Engineer: The target is an invasion associated locus B family protein from Paracoccaceae: MTLRFALLPGLATAALLAASSAMAQDSGSAAPAQTPAPAQSQPAAPQPFVAATHGSWQIICPPEEANGPTGACEMYQLLNDAQGSPTAEISIAALPLGAEFSAGASVTTPLETFLPAGLAWYIGDRPADEQIRVEPFRVCSVVGCLVRMGLSADEVDAMKAGSNATLLMRPFVAVDQEVSLTVSLSGFTAAYEDLQTRLSNAAAAQRSQNN

The starting minibinder is: SDAEFRAILSRVKSTGDDDELEAAFDALIAAFPANPDPSQIARLVTALRRKAKSEEVKVLYIILKRAALELTQ

Predicted structure:
């Protein structure tokens, strides 16, 4: 009895027609329980939204943020391959003052990424191979393969000062080929400060509610 | 349905027009299966990501990706 129509009410209209045509068949009692997704009228379910754009970065907020600051917004960039086709994506959240890291980053690469090589990255000019930071892939899902990493204060400062960072991955079908994905740092400082402001506003809102 | 979903996915792969991509996304939302086949969803996410060049299509891609995760977990 799990309701899996949660995405859109429009999905349920076809199911209701099938239920009516199977009315005599469903009386067989081996029948499924088909409950449509919640009443997502017009417009549809609350959706994530772009709250601001800073250079190459968009502030993407969850739908709950529209009801007041939650501090859950992230700065987002789609990353192109050498042919200009969006291939991977990076999302960065600012972390509270005093946390072990200044930011958390999530990178999603396409399925069929060669996982044992990890995701290599650097800021600015490519350093010697031994100095390139490599992060392991954490999990693959229907949306791609995920790396999560903490960014130190020094790394955030380097991103504020730099023009580009580079991600390096390898496709499974061609493990000798290193795919380079450029992260533009245009607008990074403004985007990161926007996230810090939203985090501060969420903390202030929480204190007001506790009064 | 599976057949309806596959037809819309084929439209996404063949179109280069942003208005047609937006229409195909809306149709995907309306036709989204109750019990999605993970391999179909993975192919959809990949195809739409490759088409998400405009701001409007990028937002639709983000919405679909989030929905795909919620329904396959």
């Amino acid at each position: 009895m799990t309701l899996r129509f949660a995405l859109l009410p429009g999905l349920a209209t076809a199911a209701l027609l099938a239920a009516s045509s199977a009315m005599a068949q469903d009386s067989g009692s081996a029948a499924p329980a088909q409950t449509p997704a919640p009443a997502q009228s017009q417009p549809a379910a609350p959706q994530p939204f772009v709250a601001a754009t800073h250079g190459s970065w968009q502030i993407i907020c969850p739908p709950e943020e529209a009801n007041g600051p939650t501090g859950a917004c992230e700065m987002y960039q789609l990353l192109n391959d050498a042919q200009g086709s969006p291939t991977a994506e990076i999302s960065i959240a600012a972390l509270p003052l005093g946390a072990e890291f200044s930011a958390g980053a999530s990178v999603t690469t396409p399925l069929e990424t060669f996982l044992p090589a990890g995701l290599a990255w650097y800021i600015g000019d490519r350093p010697a191979d031994e100095q390139i930071r490599v992060e392991p892939f954490r999990v693959c899902s229907v949306v791609g393969c995920l790396v999560r990493m903490g960014l130190s204060a020094d790394e955030v400062d380097a991103m504020k000062a730099g023009s580009n960072a580079t991600l390096l991955m390898r496709p499974f079908v061609a493990v000798d080929q290193e795919v380079s994905l450029t992260v533009s740092l245009s607008g990074f400082t403004a985007a990161y400060e926007d996230l810090q402001t939203r985090l501060s506003n969420a903390a202030a809102a929480q204190r007001s509610q506790n009064n | 349905s599976d057949a309806e979903f596959r037809a819309i996915l084929s439209r996404v792969k063949s179109t280069g027009d942003d208005d047609e991509l937006e229409a195909a996304f809306d149709a995907l939302i309306a036709a989204f299966p109750a019990n999605p086949d993970p391999s179909q969803i993975a192919r959809l996410v990949t195809a739409l990501r490759r088409k998400a060049k405009s701001e409007e299509v990028k937002v639709l891609y983000i919405i679909l990706k989030r929905a795909a995760l919620e329904l396959t977990q």

All structures and binding outcomes here are computational estimates, and none has been measured.

The first mutant is E55→M + L71→M. On binder helix 4, E55 hydrogen-bonds to target Q58, while L71 has no lasting contact. Is it worth pursuing?

Analyst: No, it is predicted to bind far worse, and it cannot be placed reliably on the target. Methionine would give up the hydrogen bond, a plausible cause, though either replacement could be responsible. The starting design remains our reference.

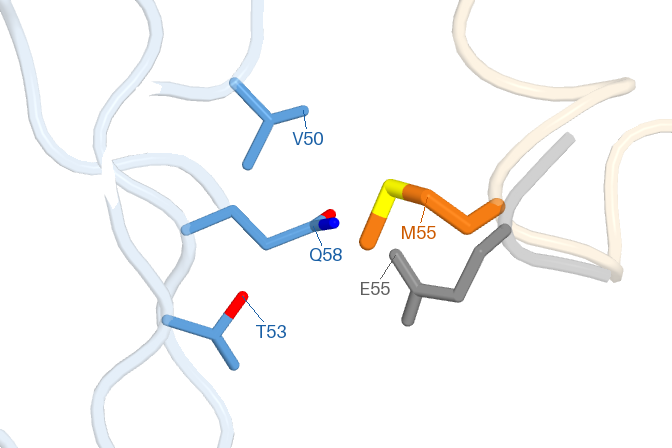
E55→M overlaid on the reference pose near target V50, T53 and Q58, with the old side chain gray, the new one orange and target residues blue. Only one of the repeated predictions is pictured each time, with dashes for its possible hydrogen bonds; some don't hold up in repeat predictions, and the text doesn't count them.

Engineer: In F32→M + A42→L, binder F32 on helix 2 rests against target L11, and A42 on helix 3 against target V142. Is this better, worse or the same?

Analyst: Far worse in the prediction, with no dependable binding position. Leucine may crowd V142, or methionine may be a poor substitute for the aromatic ring.

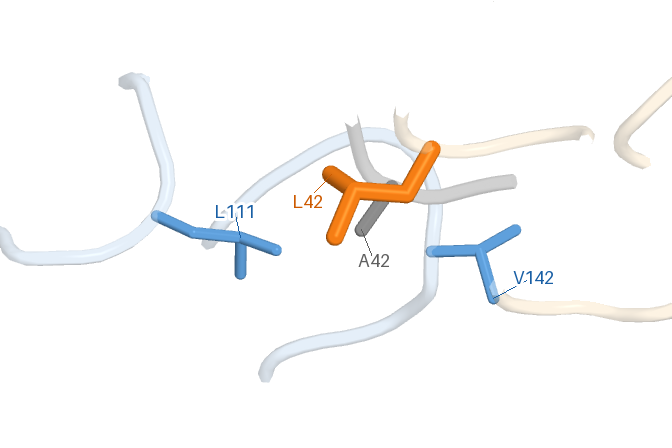
A42→L beside target L111 and V142.

Engineer: A42→W + K53→Y changes that same alanine by target V142, plus a binder loop lysine lying against target P86. Does it enhance binding?

Analyst: No, predicted binding falls sharply, and the placement is uncertain. Both bulky replacements at 42 are consistent with a tight space, but neither is tested alone.

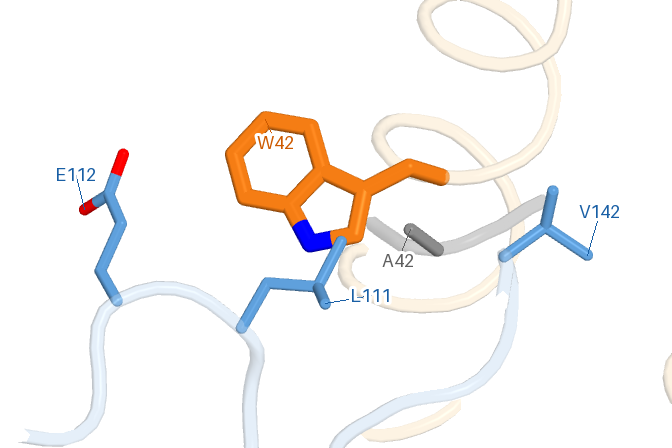
A42→W beside target L111, E112 and V142.

Engineer: What happens with L44→A + I63→Q? Binder L44 on helix 3 has no stable target contact, and I63 on helix 4 lies against target Q47 and P48.

Analyst: Predicted binding goes up, and this mutant becomes the reference. Q63 keeps both neighbors, and A44 still has none. The binder shifts, bringing its I62 against target P48. Binder R49 trades packing against target T87 for a hydrogen bond to its backbone, and loses a salt bridge to target E89. Glutamine may suit the partly polar loop better, but the alanine could also contribute.

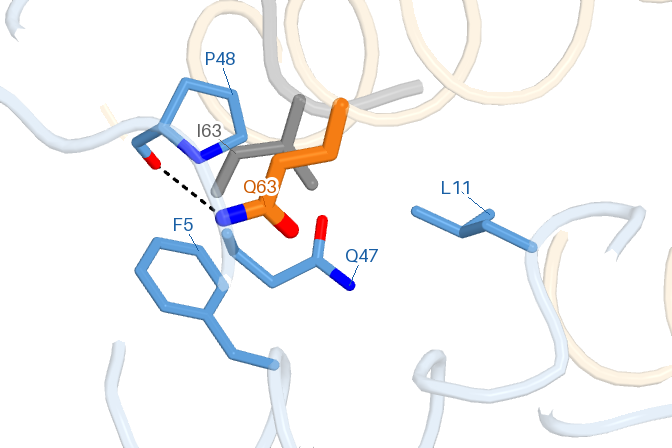
I63→Q with target F5, L11, Q47 and P48.

Engineer: Binder Y61 on helix 4 leans against target E89 and hydrogen-bonds to it. Is Y61→L likely to reinforce the interaction?

Analyst: No, it is predicted to undermine it severely, leaving no clear binding position. Leucine lacks both the hydroxyl and the broad ring, so one or both probably matter.

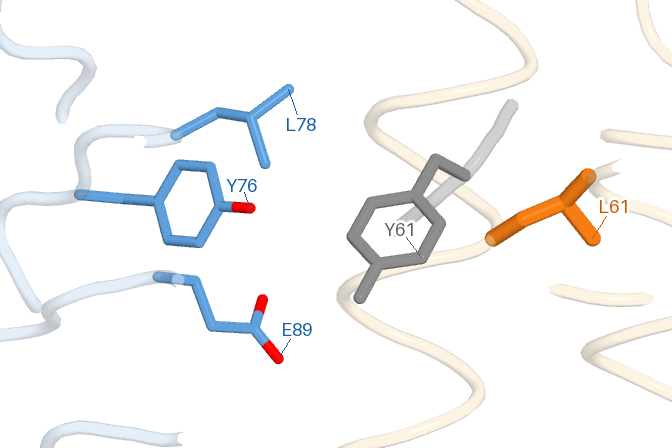
Y61→L beside target Y76, L78 and E89.

Engineer: Is R49→S + Q63→Y worth pursuing? Binder R49 on helix 3 contacts target L78 and hydrogen-bonds to the backbone of T87 and V143. Binder Q63 meets target Q47 and P48.

Analyst: No, computed binding is much worse, and the new contacts are uncertain. Serine is probably too short for arginine's bonds, and tyrosine may crowd the loop. The effects cannot be separated here.

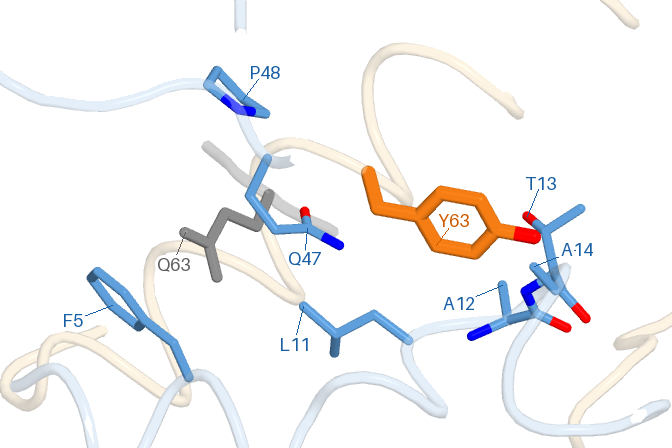
Q63→Y overlaid on the reference pose with target F5, L11, A12, T13, A14, Q47 and P48.

Engineer: Binder R50 on helix 3 only grazes target S85 and P86. Is R50→K better, worse or the same?

Analyst: About the same in the prediction, so R50 stays. Lysine grazes the same pair. The binder shifts, and its R49 gains packing against target T87 but loses the bond to V143. Keeping the charge at a marginal contact probably changes little.

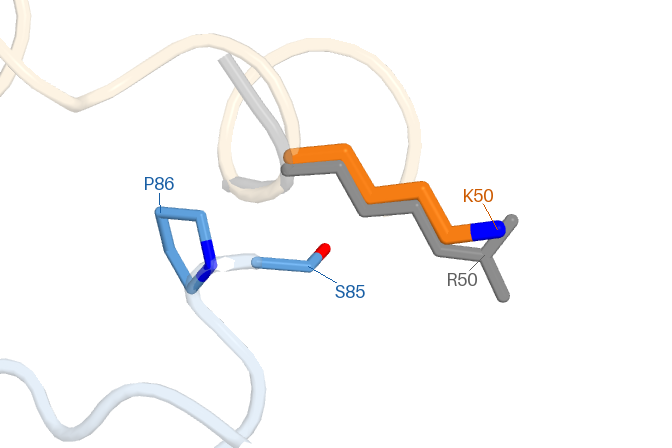
R50→K beside target S85 and P86.

Engineer: Does A34→E + P38→A enhance binding? Binder A34 on helix 2 has no regular partner, and P38 on helix 3 just brushes target V142.

Analyst: No, predicted binding is essentially unaltered, and neither replacement is kept. E34 finds no partner, and A38 still brushes V142. The binder moves, and its E56 loses contact with target M1. Both replaced positions appear peripheral.

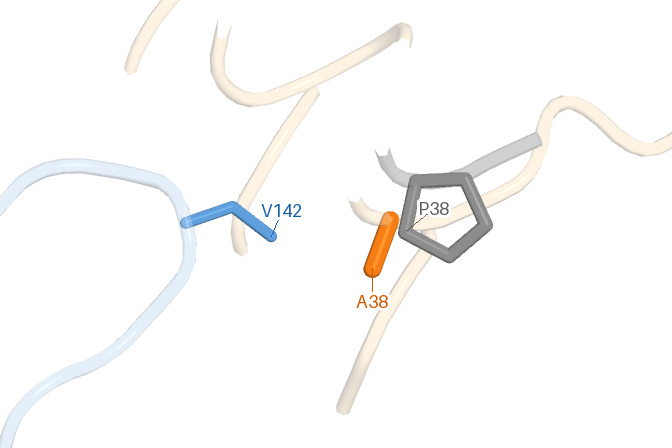
P38→A beside target V142.

Engineer: What happens with G16→D + E22→D? Binder G16 sits in a loop without a lasting target contact, and E22 on helix 2 lightly touches target R4.

Analyst: Binding is predicted to rise, and both replacements join the reference. Neither aspartate holds a consistent contact in this mutant. As the binder shifts, its R49 gains packing against target T87 and its E56 leaves target M1. These contacts do not explain the gain.

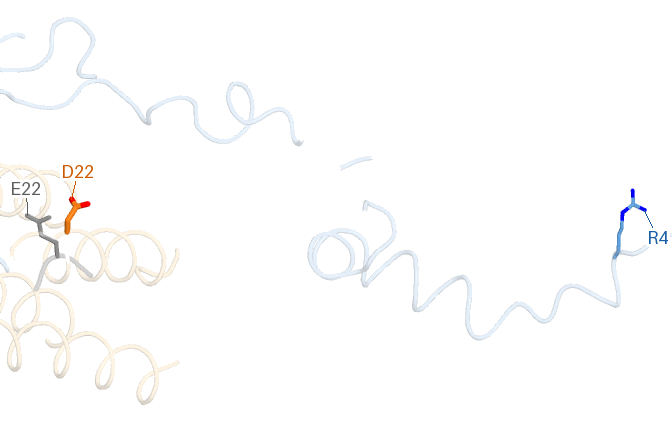
E22→D near target R4.

Engineer: Binder R49 now lies along target L78, P86 and T87, and hydrogen-bonds to the backbone of T87 and V143. Is R49→L likely to reinforce the interaction?

Analyst: No, the modelled interaction is far weaker. Leucine keeps all three packing contacts but neither hydrogen bond. Binder R50 picks up bonds to target T87 and the P86 backbone in the shifted pose, without making up the loss. This suggests that position 49 needs arginine's polar, charged tip as well as its hydrocarbon stem.

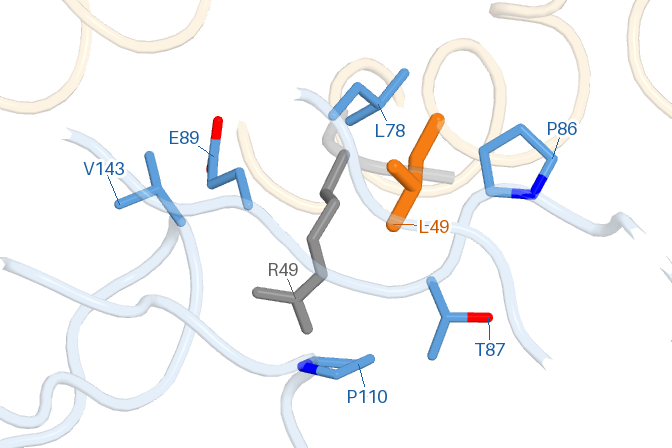
R49→L among target L78, P86, T87, E89, P110 and V143.

Engineer: Binder A52, in a loop, makes only faint contact with target L78 and P86. Is A52→L worth pursuing?

Analyst: No, it is expected to bind far worse, and no reliable complex emerges. Faint contact need not mean spare room: leucine may collide with the target or distort the binder's loop.

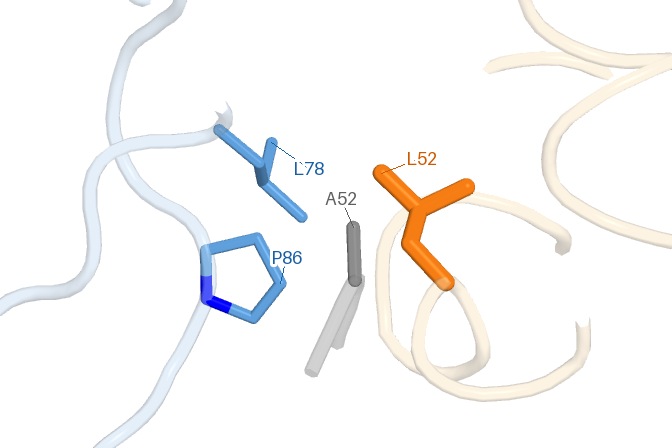
A52→L beside target L78 and P86.

Engineer: Binder V59 on helix 4 just reaches target V50. Is V59→M better, worse or the same?

Analyst: Better, by the prediction, and it becomes the reference. M59 settles against target F49 and V50, although binder R49 loses its bond to target V143 and binder I62 its contact with target I60. The longer, flexible side chain probably covers a hydrophobic strand surface that valine could hardly reach.

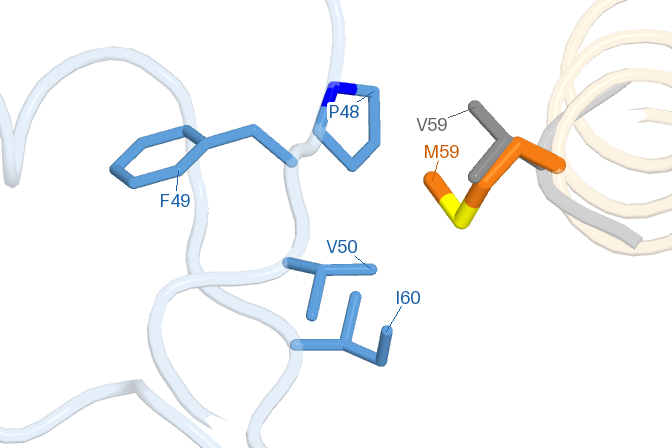
V59→M beside target P48, F49, V50 and I60.

Engineer: Does A27→E + R50→K enhance binding? Binder A27 on helix 2 has no persistent contact, and R50 still skims target S85 and P86.

Analyst: No, computed binding is about the same, so the reference stands. E27 gains no partner, and K50 skims the same pair. Binder R49 adds a bond to the target's P86 backbone and contact with P110, to no evident benefit. Position 50 again seems to accept either positive residue.

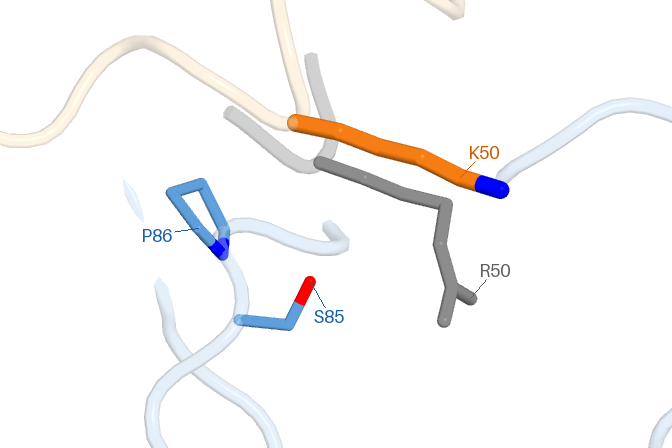
R50→K near target S85 and P86.

Engineer: What happens with K58→Y + R66→L, both on helix 4? Binder K58 lies across target Y76 and L78. Binder R66 touches target P48 and hydrogen-bonds to the P46 backbone.

Analyst: Predicted binding drops steeply. Y58 contacts target I60 and L78, leaving Y76, while L66 keeps P48 but loses the bond. Binder R49 regains its bond to target V143, and binder E55 meets target V50. However, R49 loses packing against target P86 and T87, as does binder K65 against target E89. The missing bond at 66 or the bulky ring at 58 could be responsible.

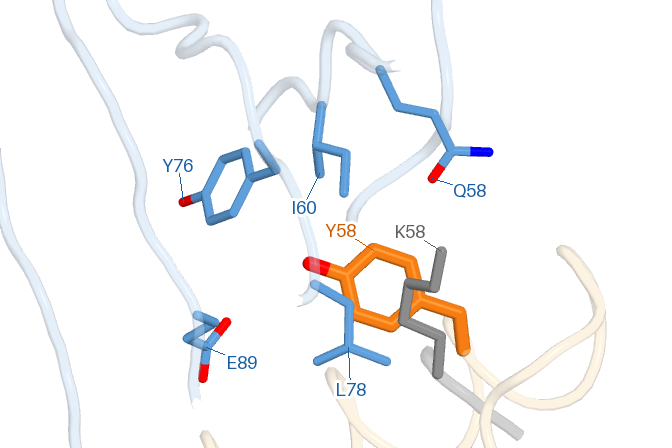
K58→Y among target Q58, I60, Y76, L78 and E89.

Engineer: Is A52→T + K65→H likely to reinforce the interaction? Binder A52 brushes target L78 and P86. K65 on helix 4 rests against target E89 and V143, forming a salt bridge with E89.

Analyst: No, it is predicted to weaken it greatly, with no trustworthy placement. Histidine is shorter and mostly uncharged, so it probably forfeits the salt bridge. Threonine may also crowd position 52, as suspected for leucine.

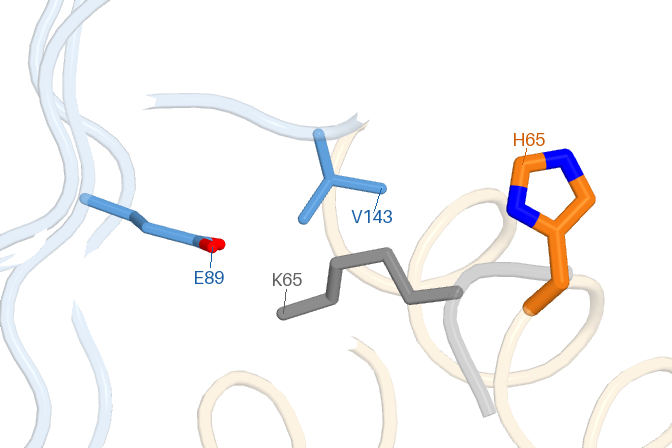
K65→H beside target E89 and V143.

Engineer: Which design is best overall?

Analyst: The one carrying G16→D + E22→D + L44→A + V59→M + I63→Q, which is predicted to bind far better than the start, with a confidently modelled interface. Its sequence is: SDAEFRAILSRVKSTDDDDELDAAFDALIAAFPANPDPSQIARAVTALRRKAKSEEVKMLYIQLKRAALELTQ

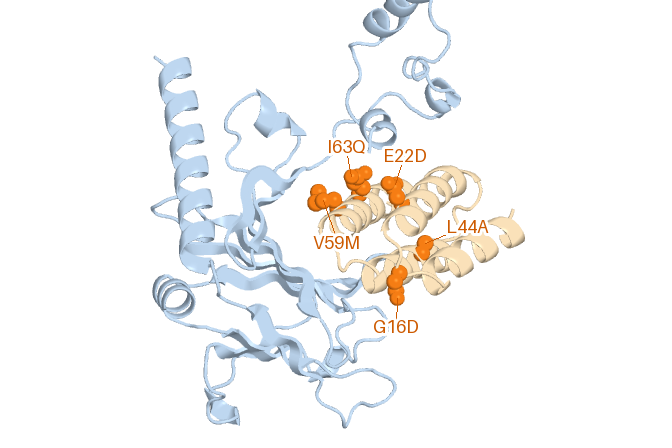
The whole final complex, with the target pale blue, the binder pale orange and side chains that differ from the start as orange spheres.

Engineer: What does this target want from a binder?

Analyst: The predictions favor an interface carried by binder helices 3 and 4. Single replacements give the clearest evidence: arginine at 49 to bond with the target backbone, tyrosine at 61 to engage target E89, and methionine at 59 to cover target F49 and V50.

Paired replacements suggest, less firmly, keeping binder K65 for the salt bridge to target E89, E55 for the bond to target Q58, R66 for the target's P46 backbone, K58 across target Y76 and L78, and Q63 beside target Q47. Binder I41, A42, V45, L69 and T72 offer a largely nonpolar surface to target V142 and V143, and binder I62 meets target Y76. Binder D22 forms a salt bridge with target R4 in the final complex, though that contact is not steady when the replacement first appears.

The predictions favor keeping positions 42 and 52 small, and avoiding hydrophobic replacements that remove hydrogen bonds at the interface.